The challenge at this site on CheW, a chemotaxis protein from Cytophagales, is its mixed chemistry. Hydrophobic strand residues lie among glutamates and exposed backbone groups, so a binder has to cover greasy surface without stranding polar atoms. The structures and binding effects here are all computed estimates that would need confirming by experiment.

Target sequence: METEVTKQLKSYLSFKLHDELFALEVEKVVEILEVPKITHIPKAPKHMKGVINLRGQVLPLIDTCVKFGLSPIEPDINTCIIVIDLAIADKTIRFGAMVTQVLEVLEKEDGSLQPSPSIETNYNLEFIKGILRCDEDFVIVLNIDKTFSLEEAENMENTKEENTIDHNKFDHEN

Starting binder: NRELIQKLQKEVIIAKYRVAVDNAIRSFLKNGGSPGDLARELESLGEDFVDDLKEHYERVAAENAQ

Backbone model:
Amino acid sequence: METEVTKQLKSYLSFKLHDELFALEVEKVVEILEVPKITHIPKAPKHMKGVINLRGQVLPLIDTCVKFGLSPIEPDINTCIIVIDLAIADKTIRFGAMVTQVLEVLEKEDGSLQPSPSIETNYNLEFIKGILRCDEDFVIVLNIDKTFSLEEAENMENTKEENTIDHNKFDHEN
Amino acid sequence: NRELIQKLQKEVIIAKYRVAVDNAIRSFLKNGGSPGDLARELESLGEDFVDDLKEHYERVAAENAQ
Repeated sequence: METEVTKQLKSYLSFKLHDELFALEVEKVVEILEVPKITHIPKAPKHMKGVINLRGQVLPLIDTCVKFGLSPIEPDINTCIIVIDLAIADKTIRFGAMVTQVLEVLEKEDGSLQPSPSIETNYNLEFIKGILRCDEDFVIVLNIDKTFSLEEAENMENTKEENTIDHNKFDHEN
Repeated sequence: NRELIQKLQKEVIIAKYRVAVDNAIRSFLKNGGSPGDLARELESLGEDFVDDLKEHYERVAAENAQ
């Protein structure tokens, strides 16, 4: 029989979407990047900025603000990409989430995450895991595995496959 | 901004490692492991974990210097 664990440490990476404070569990974070050259994809969903090259692998890049119904991010020196592993439909899908600014790693005890209040607010309840209090601020913790539909996840994988260089073919432009 | 990204990258990696260790400890106890045995194992592993974290930090620093 499982033993309930009553005290567990949790860690989150906090970031901004415009002026609003968000976070996600560090277990979902692969790495943090400066914004590299972005290859734009025609007819991509509006939340998709395109693809980037991460050490030879094609990575779909998502404008996280647009995904949540906010205005697009205008990249500047603070803009970052959080590389995330998304768990959906028994798969793991890796993508880049463009955010306005990364802030800090927060360490909290399990139980510090307060239930999301009534969600007649700006955001879908499924996207929110809960709320952390940090000093005088509230930080919205994302339920990242719920932020994409299966169709959207498949679109990211199709974009990745369509833009992957096939190393088994001769490269010729004649 | 690069210095902040490098600092946070290190902090994220350390945080993921700490969470993994916490999960392993909880799994051991959940499966009926002895708290006394766990204490001895943690003492035995402590220096190894410190060395692992130190090596990770040094590797990240070396990569950024290239």

The binder lays its first helix across the site. Each round edits the template, meaning the best design so far, and edited residues always belong to the binder.

## Round 1: positions 1, 8, 9

Against CheW, tyrosine in place of Asn1, valine in place of Leu8 and lysine in place of Gln9 make for a worse predicted binder. In the template, Asn1 and Gln9 hydrogen-bond to the target backbone at Ile77 and Ile32 respectively, while Leu8 covers target Val102, Leu103 and Glu104. The variant cannot be placed reliably, so the cause stays open.

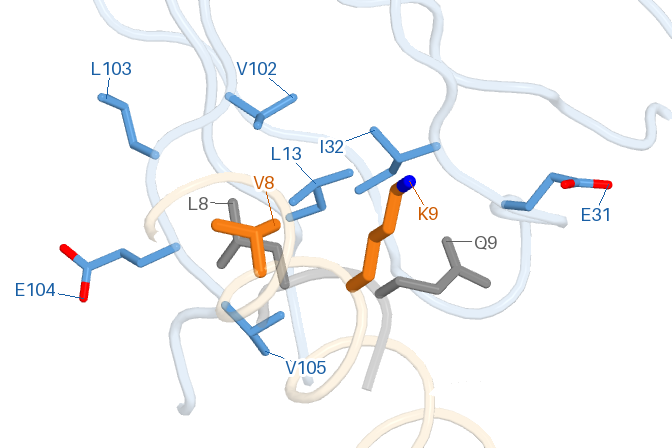
Valine in place of Leu8 and lysine in place of Gln9 near target Ile32 and Val102, with old side chains gray, new ones orange and target residues blue. Each close-up shows one of several predicted models, with close polar atoms joined by dashes; the text follows the consensus of the predictions, so the two can differ.

## Round 2: position 8

Introduce lysine in place of Leu8 and you get a large improvement in predicted binding. This first-helix lysine still rests against target Val102, and adds a hydrogen bond to CheW's Leu103 backbone and a salt bridge to its Glu104. Its hydrocarbon stem and charged tip probably suit a greasy patch with an acidic rim. This becomes the template.

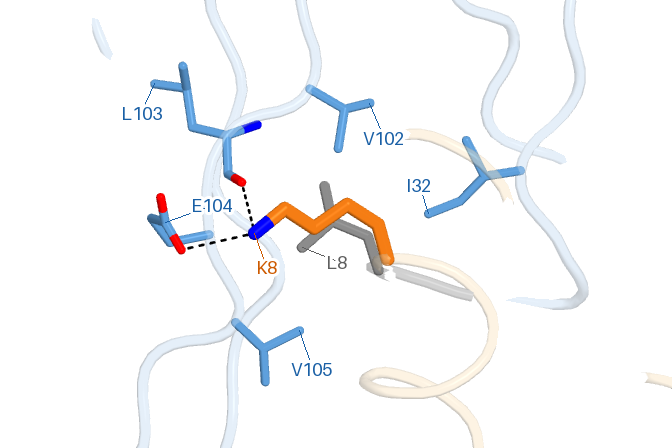
Lysine in place of Leu8, beside target Val102, Leu103 and Glu104.

## Round 3: positions 2, 8, 22

Consider isoleucine in place of Arg2, tyrosine in place of Lys8 and leucine in place of Asp22. Relative to the template, predicted affinity is sharply lowered. Tyrosine keeps the backbone bond, but the salt bridges to target Glu34 and Glu104 disappear, as does Asp22's hydrogen bond to the backbone of target Leu9. Any of these polar losses could contribute.

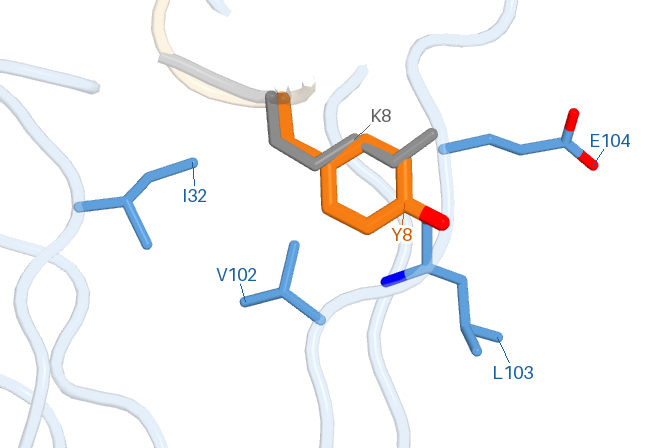
Tyrosine in place of Lys8, beside target Val102, Leu103 and Glu104.

## Round 4: position 22

With serine in place of Asp22, the binder is predicted to hold CheW far more loosely. Asp22, late in the first helix, both touches and hydrogen-bonds to target Leu9. No dependable arrangement emerges for the variant, but this lone edit suggests that the aspartate matters.

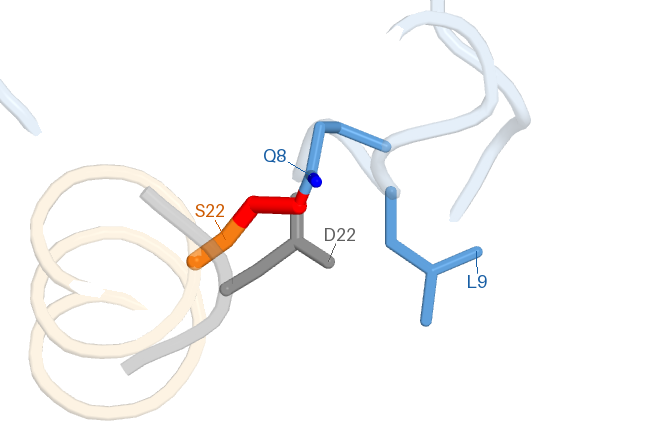
Serine in place of Asp22, near target Gln8 and Leu9.

## Round 5: positions 2, 15, 18

The variant with tyrosine in place of Arg2, isoleucine in place of Ala15 and methionine in place of Arg18 is expected to lose much of its affinity. The arginines that pair with target Glu34 and Glu107 are gone, and isoleucine may crowd target Val26. Its binding mode is uncertain, so these explanations are tentative.

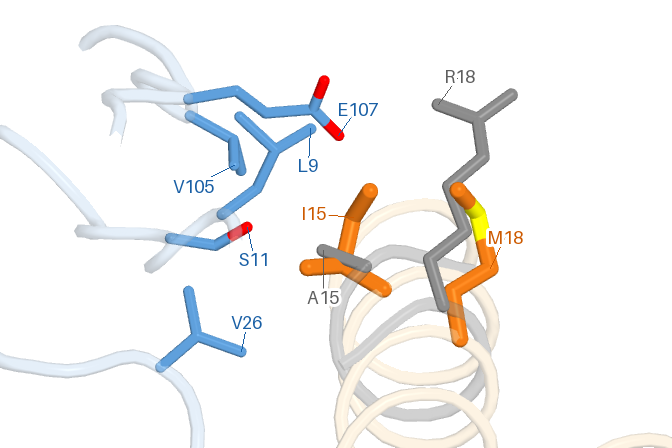
Isoleucine in place of Ala15 and methionine in place of Arg18, near target Val26 and Glu107.

## Round 6: positions 15, 16, 22

Tryptophan in place of Ala15, aspartate in place of Lys16 and tryptophan in place of Asp22 make for a far worse predicted binder. The template's Ala15 and Lys16 sit against target Val26, and Lys16 bonds to the backbone of target Val29. Bulk and charge reversal are both plausible culprits, with no trustworthy complex to inspect.

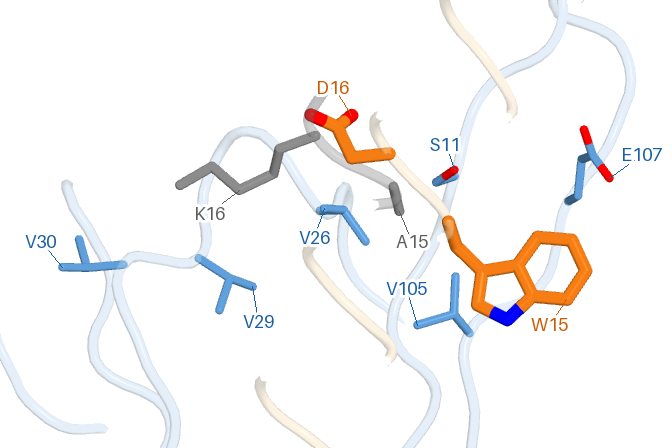
Tryptophan in place of Ala15 and aspartate in place of Lys16, near target Val26 and Val29.

## Round 7: positions 8, 23, 59

Put methionine in place of Lys8, lysine in place of Asn23 and aspartate in place of Arg59, and you get a steep decline in modelled binding. Methionine preserves packing but lacks lysine's polar links. Position 23 loses its hydrogen bond to target Gln8, and position 59, on the second helix, loses its salt bridge to target Glu31.

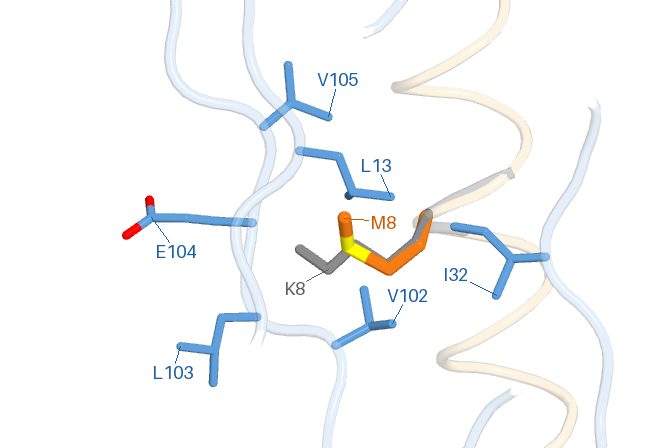
Methionine in place of Lys8, beside target Val102, Leu103 and Glu104.

## Round 8: positions 1, 4, 26

Take glutamine in place of Asn1 and phenylalanine in place of both Leu4 and Arg26. Relative to the template, predicted affinity is raised. At the binder's tip, Gln1 keeps the backbone bond to target Ile77 and adds packing against that residue and target Glu34. Phe4 reaches target Val102, where leucine has no lasting contact. Phe26 gives up arginine's hydrogen bonds but stays against target Gln8.

The added packing may outweigh the lost bonds, which include Lys8's to target Leu103, though no single edit can be credited. All three carry forward into the new template.

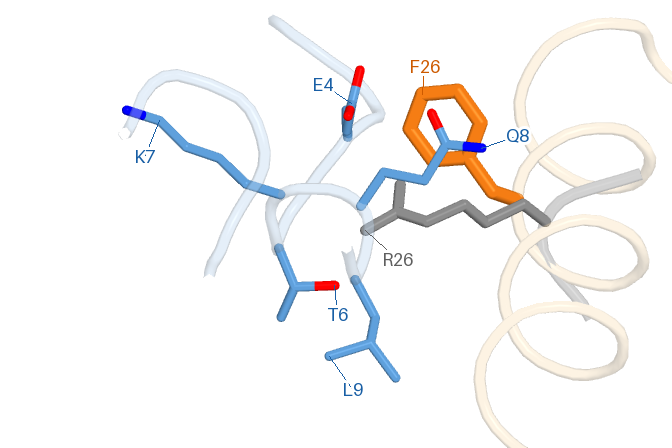
Phenylalanine in place of Arg26, near target Thr6, Lys7 and Gln8.

## Round 9: positions 8, 39, 45

With leucine in place of Lys8, methionine in place of Ala39 and histidine in place of Leu45, the design is predicted to bind far more loosely. Lys8 only grazes CheW in this template, and the two second-helix positions make no regular contact. The variant's placement is unresolved, and the contacts do not explain the drop.

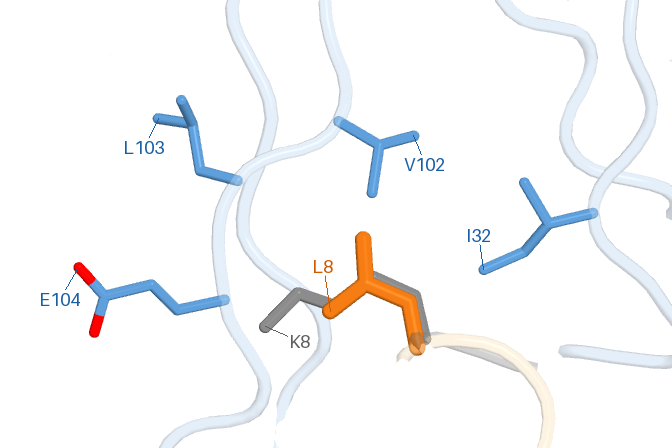
Leucine in place of Lys8, overlaid on the template's pose near target Val102 and Glu104.

## Round 10: position 22

The variant with serine in place of Asp22, now on the newer template, is expected to lose a great deal of affinity. Yet serine keeps both the packing and the backbone bond at target Leu9. The contacts leave this unexplained, though aspartate's charge may supply something a hydroxyl cannot.

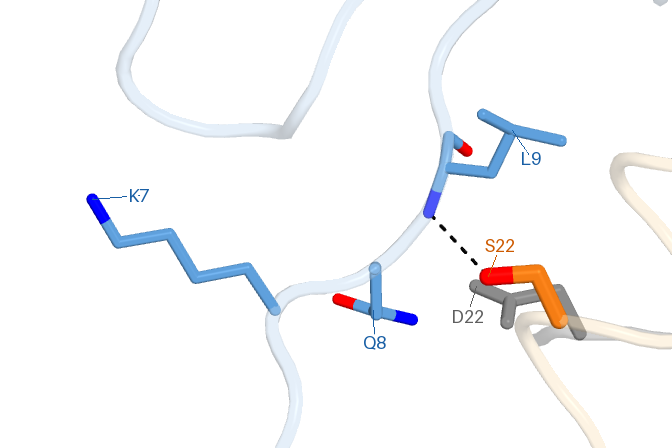
Serine in place of Asp22, near target Lys7, Gln8 and Leu9.

## Round 11: positions 18, 26, 59

Tyrosine in place of Arg18, lysine in place of Phe26 and methionine in place of Arg59 make for a worse predicted binder. Lys26 gains a backbone bond to target Lys7, but this apparently cannot offset losing the salt bridges to target Glu107 and Glu31 and Asn23's bond to target Gln8.

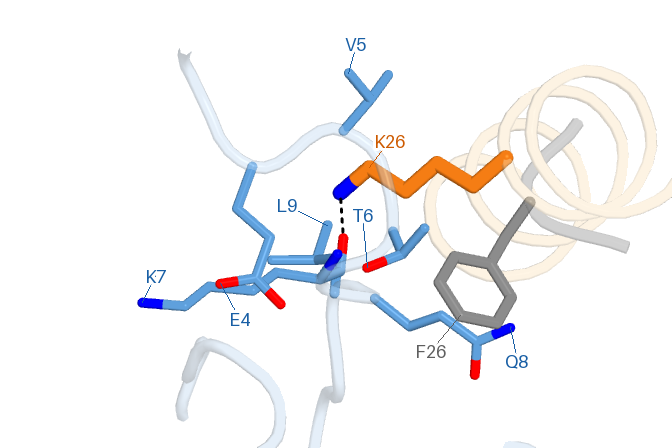
Lysine in place of Phe26, near target Val5, Lys7 and Gln8.

## Round 12: positions 1, 11, 22

Introduce glutamate in place of Gln1, valine in place of Glu11 and glycine in place of Asp22, and computed binding declines heavily. Val11 still meets target Val105, but Glu1 loses the bond to target Ile77 and Gly22 lets go of target Leu9. Glycine's flexibility may also weaken the helix.

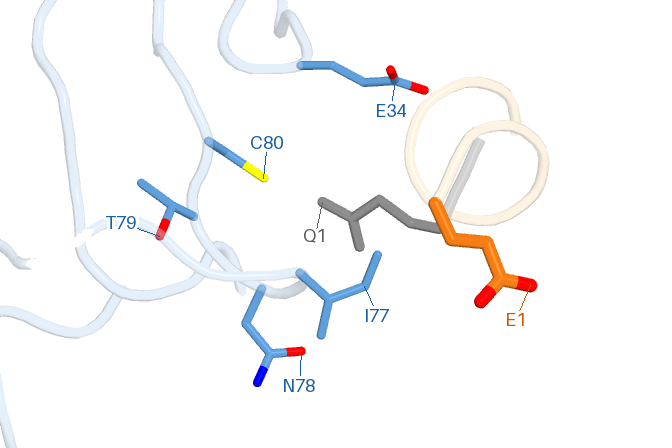
Glutamate in place of Gln1, near target Glu34 and Ile77.

## Round 13: position 27

Consider glycine in place of Ser27. Predicted affinity is essentially unchanged. Neither residue engages CheW consistently from this first-helix position, which probably explains the tolerance. The template keeps its serine.

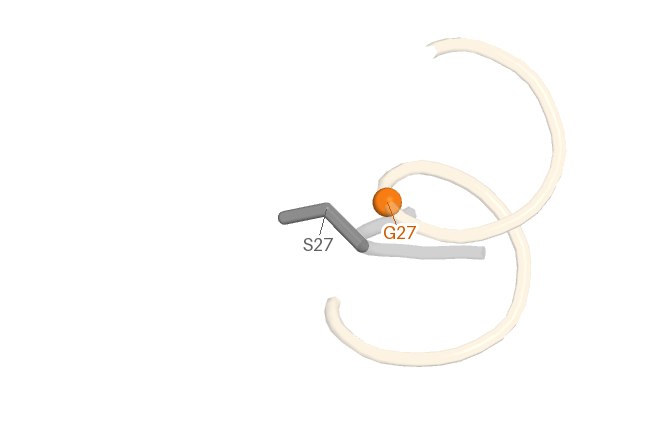
Glycine in place of Ser27, with no target residue close enough to draw.

## Round 14: positions 1, 9, 26

With glutamate in place of Gln1, histidine in place of Gln9 and tyrosine in place of Phe26, modelled binding is far looser. Histidine stays against target Glu31 but loses glutamine's bonds to the target backbone at Val30 and Ile32, a strand edge that likely suits a flexible amide. Glu1 again loses the bond to target Ile77, while Tyr26 keeps its packing.

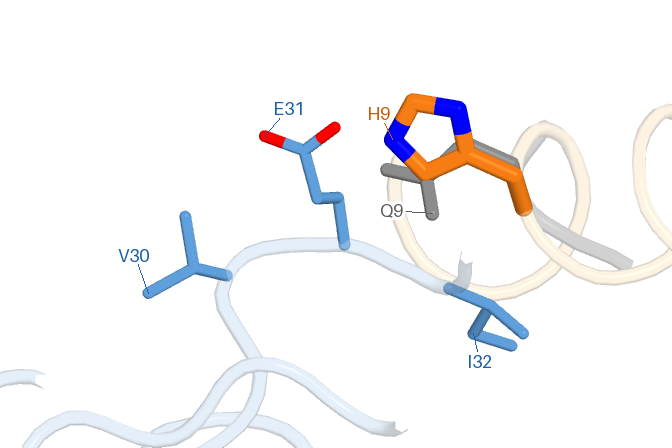
Histidine in place of Gln9, beside target Val30, Glu31 and Ile32.

## Round 15: positions 18, 22, 59

The variant with lysine in place of Arg18, alanine in place of Asp22 and glutamate in place of Arg59 is predicted to lose affinity. Lysine preserves the salt bridge to target Glu107. Likelier causes are that Ala22 touches target Leu9 without a hydrogen bond and that Glu59 cannot pair with target Glu31.

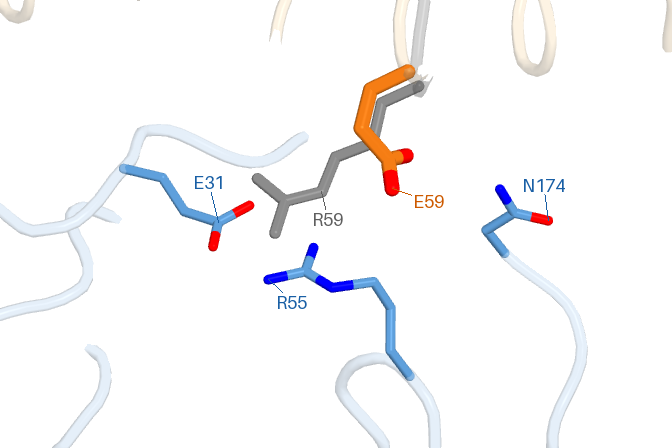
Glutamate in place of Arg59, near target Glu31 and Arg55.

## Round 16: positions 16, 22, 26

Glutamate in place of both Lys16 and Asp22, with valine in place of Phe26, makes for a far worse predicted binder. The template's Lys16 lies against target Glu27, so an acid there could be repelled. That remains a guess, since the variant has no convincing docked position.

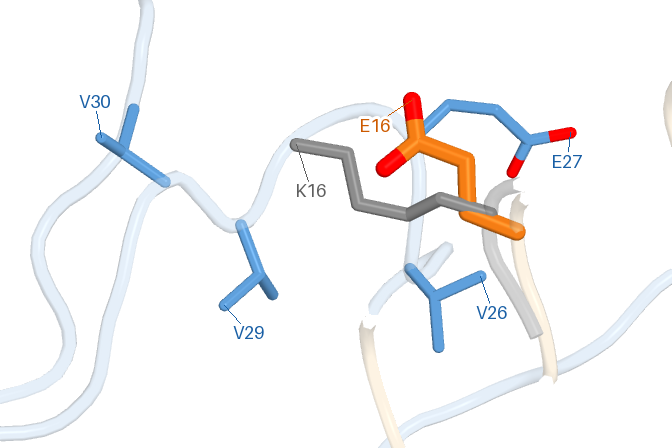
Glutamate in place of Lys16, near target Val26, Glu27 and Val29.

## Round 17: positions 2, 11, 26

Put glutamate in place of Arg2, aspartate in place of Glu11 and tyrosine in place of Phe26, and you get a large decline in predicted binding. Positions 11 and 26 keep their partners, while Glu2 forms a backbone-mediated hydrogen bond with target Glu34. Elsewhere, Phe4 leaves target Val102 and Arg59 loses its salt bridge, suggesting that the interface shifts.

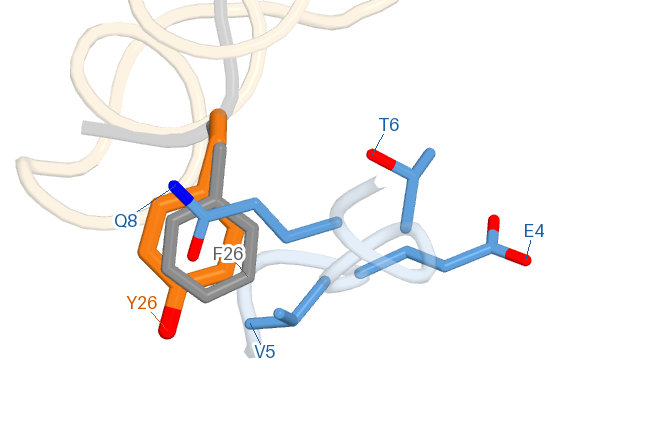
Tyrosine in place of Phe26, near target Val5 and Gln8.

## Round 18: positions 18, 23, 59

Take methionine in place of Arg18, glutamine in place of Asn23 and aspartate in place of Arg59. Computed affinity is greatly lowered. The salt bridges to target Glu107 and Glu31 vanish, and the longer amide at 23 misses the bond to target Gln8, so both charge and reach may matter.

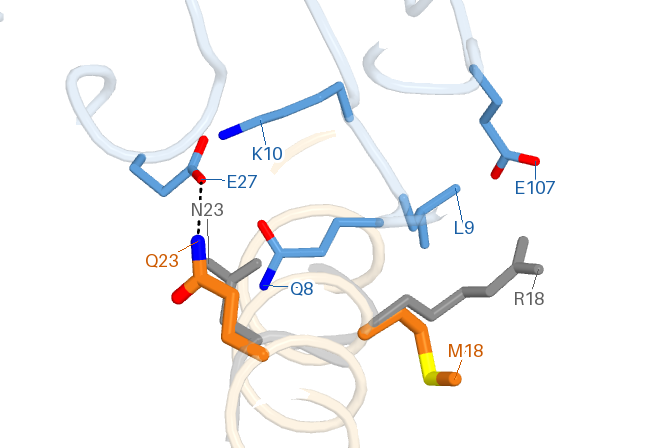
Glutamine in place of Asn23 and methionine in place of Arg18, near target Gln8, Glu27 and Glu107.

## Round 19: positions 18, 23, 26

With glutamine in place of Arg18, aspartate in place of Asn23 and arginine in place of Phe26, the binder is expected to hold CheW far more loosely. Gln18 forfeits the salt bridge, and Asp23, though still bonded to target Gln8, puts negative charge beside target Glu27. Arg26's new backbone bonds to target Val5 and Lys7 apparently cannot compensate.

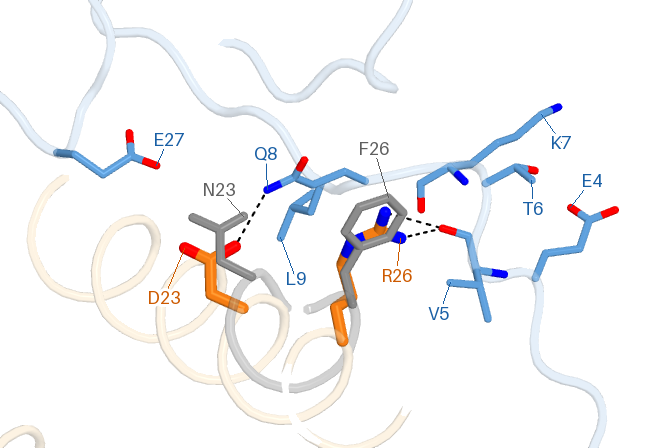
Arginine in place of Phe26 and aspartate in place of Asn23, near target Lys7, Gln8 and Glu27.

## What CheW wants from a binder

The best design comes from round 8 and carries Gln1, Phe4, Lys8 and Phe26. It is predicted to bind far better than the start, with a confidently modelled interface.

Final sequence: QREFIQKKQKEVIIAKYRVAVDNAIFSFLKNGGSPGDLARELESLGEDFVDDLKEHYERVAAENAQ

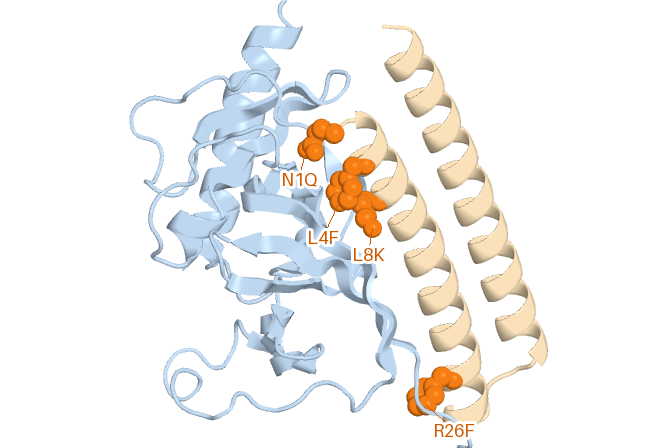
The final complex, with CheW pale blue, the binder pale orange and side chains that differ from the start as orange spheres.

The predictions favor a helix with a nonpolar stripe: Phe4 on target Val102, Ile5 on target Ile32 and Cys80, Val12 on target Leu13 and Val29, Ala15 on target Val26, and Val19 on target Leu9. Around it, they favor polar residues that bond to CheW's backbone, namely Gln1, Gln9, Lys16 and Asp22, with Asn23 and Phe26 meeting target Gln8.

They also favor positive side chains at 18 and 59, facing target Glu107 and Glu31. Lysine at 8 is the clearest single gain, although its contacts fade in the final model, and aspartate at 22 is the clearest residue to keep. Designs with acids at 1, 2, 16, 23 or 59, or bulk at 15, are predicted to fare worse, though those warnings all rest on combined edits.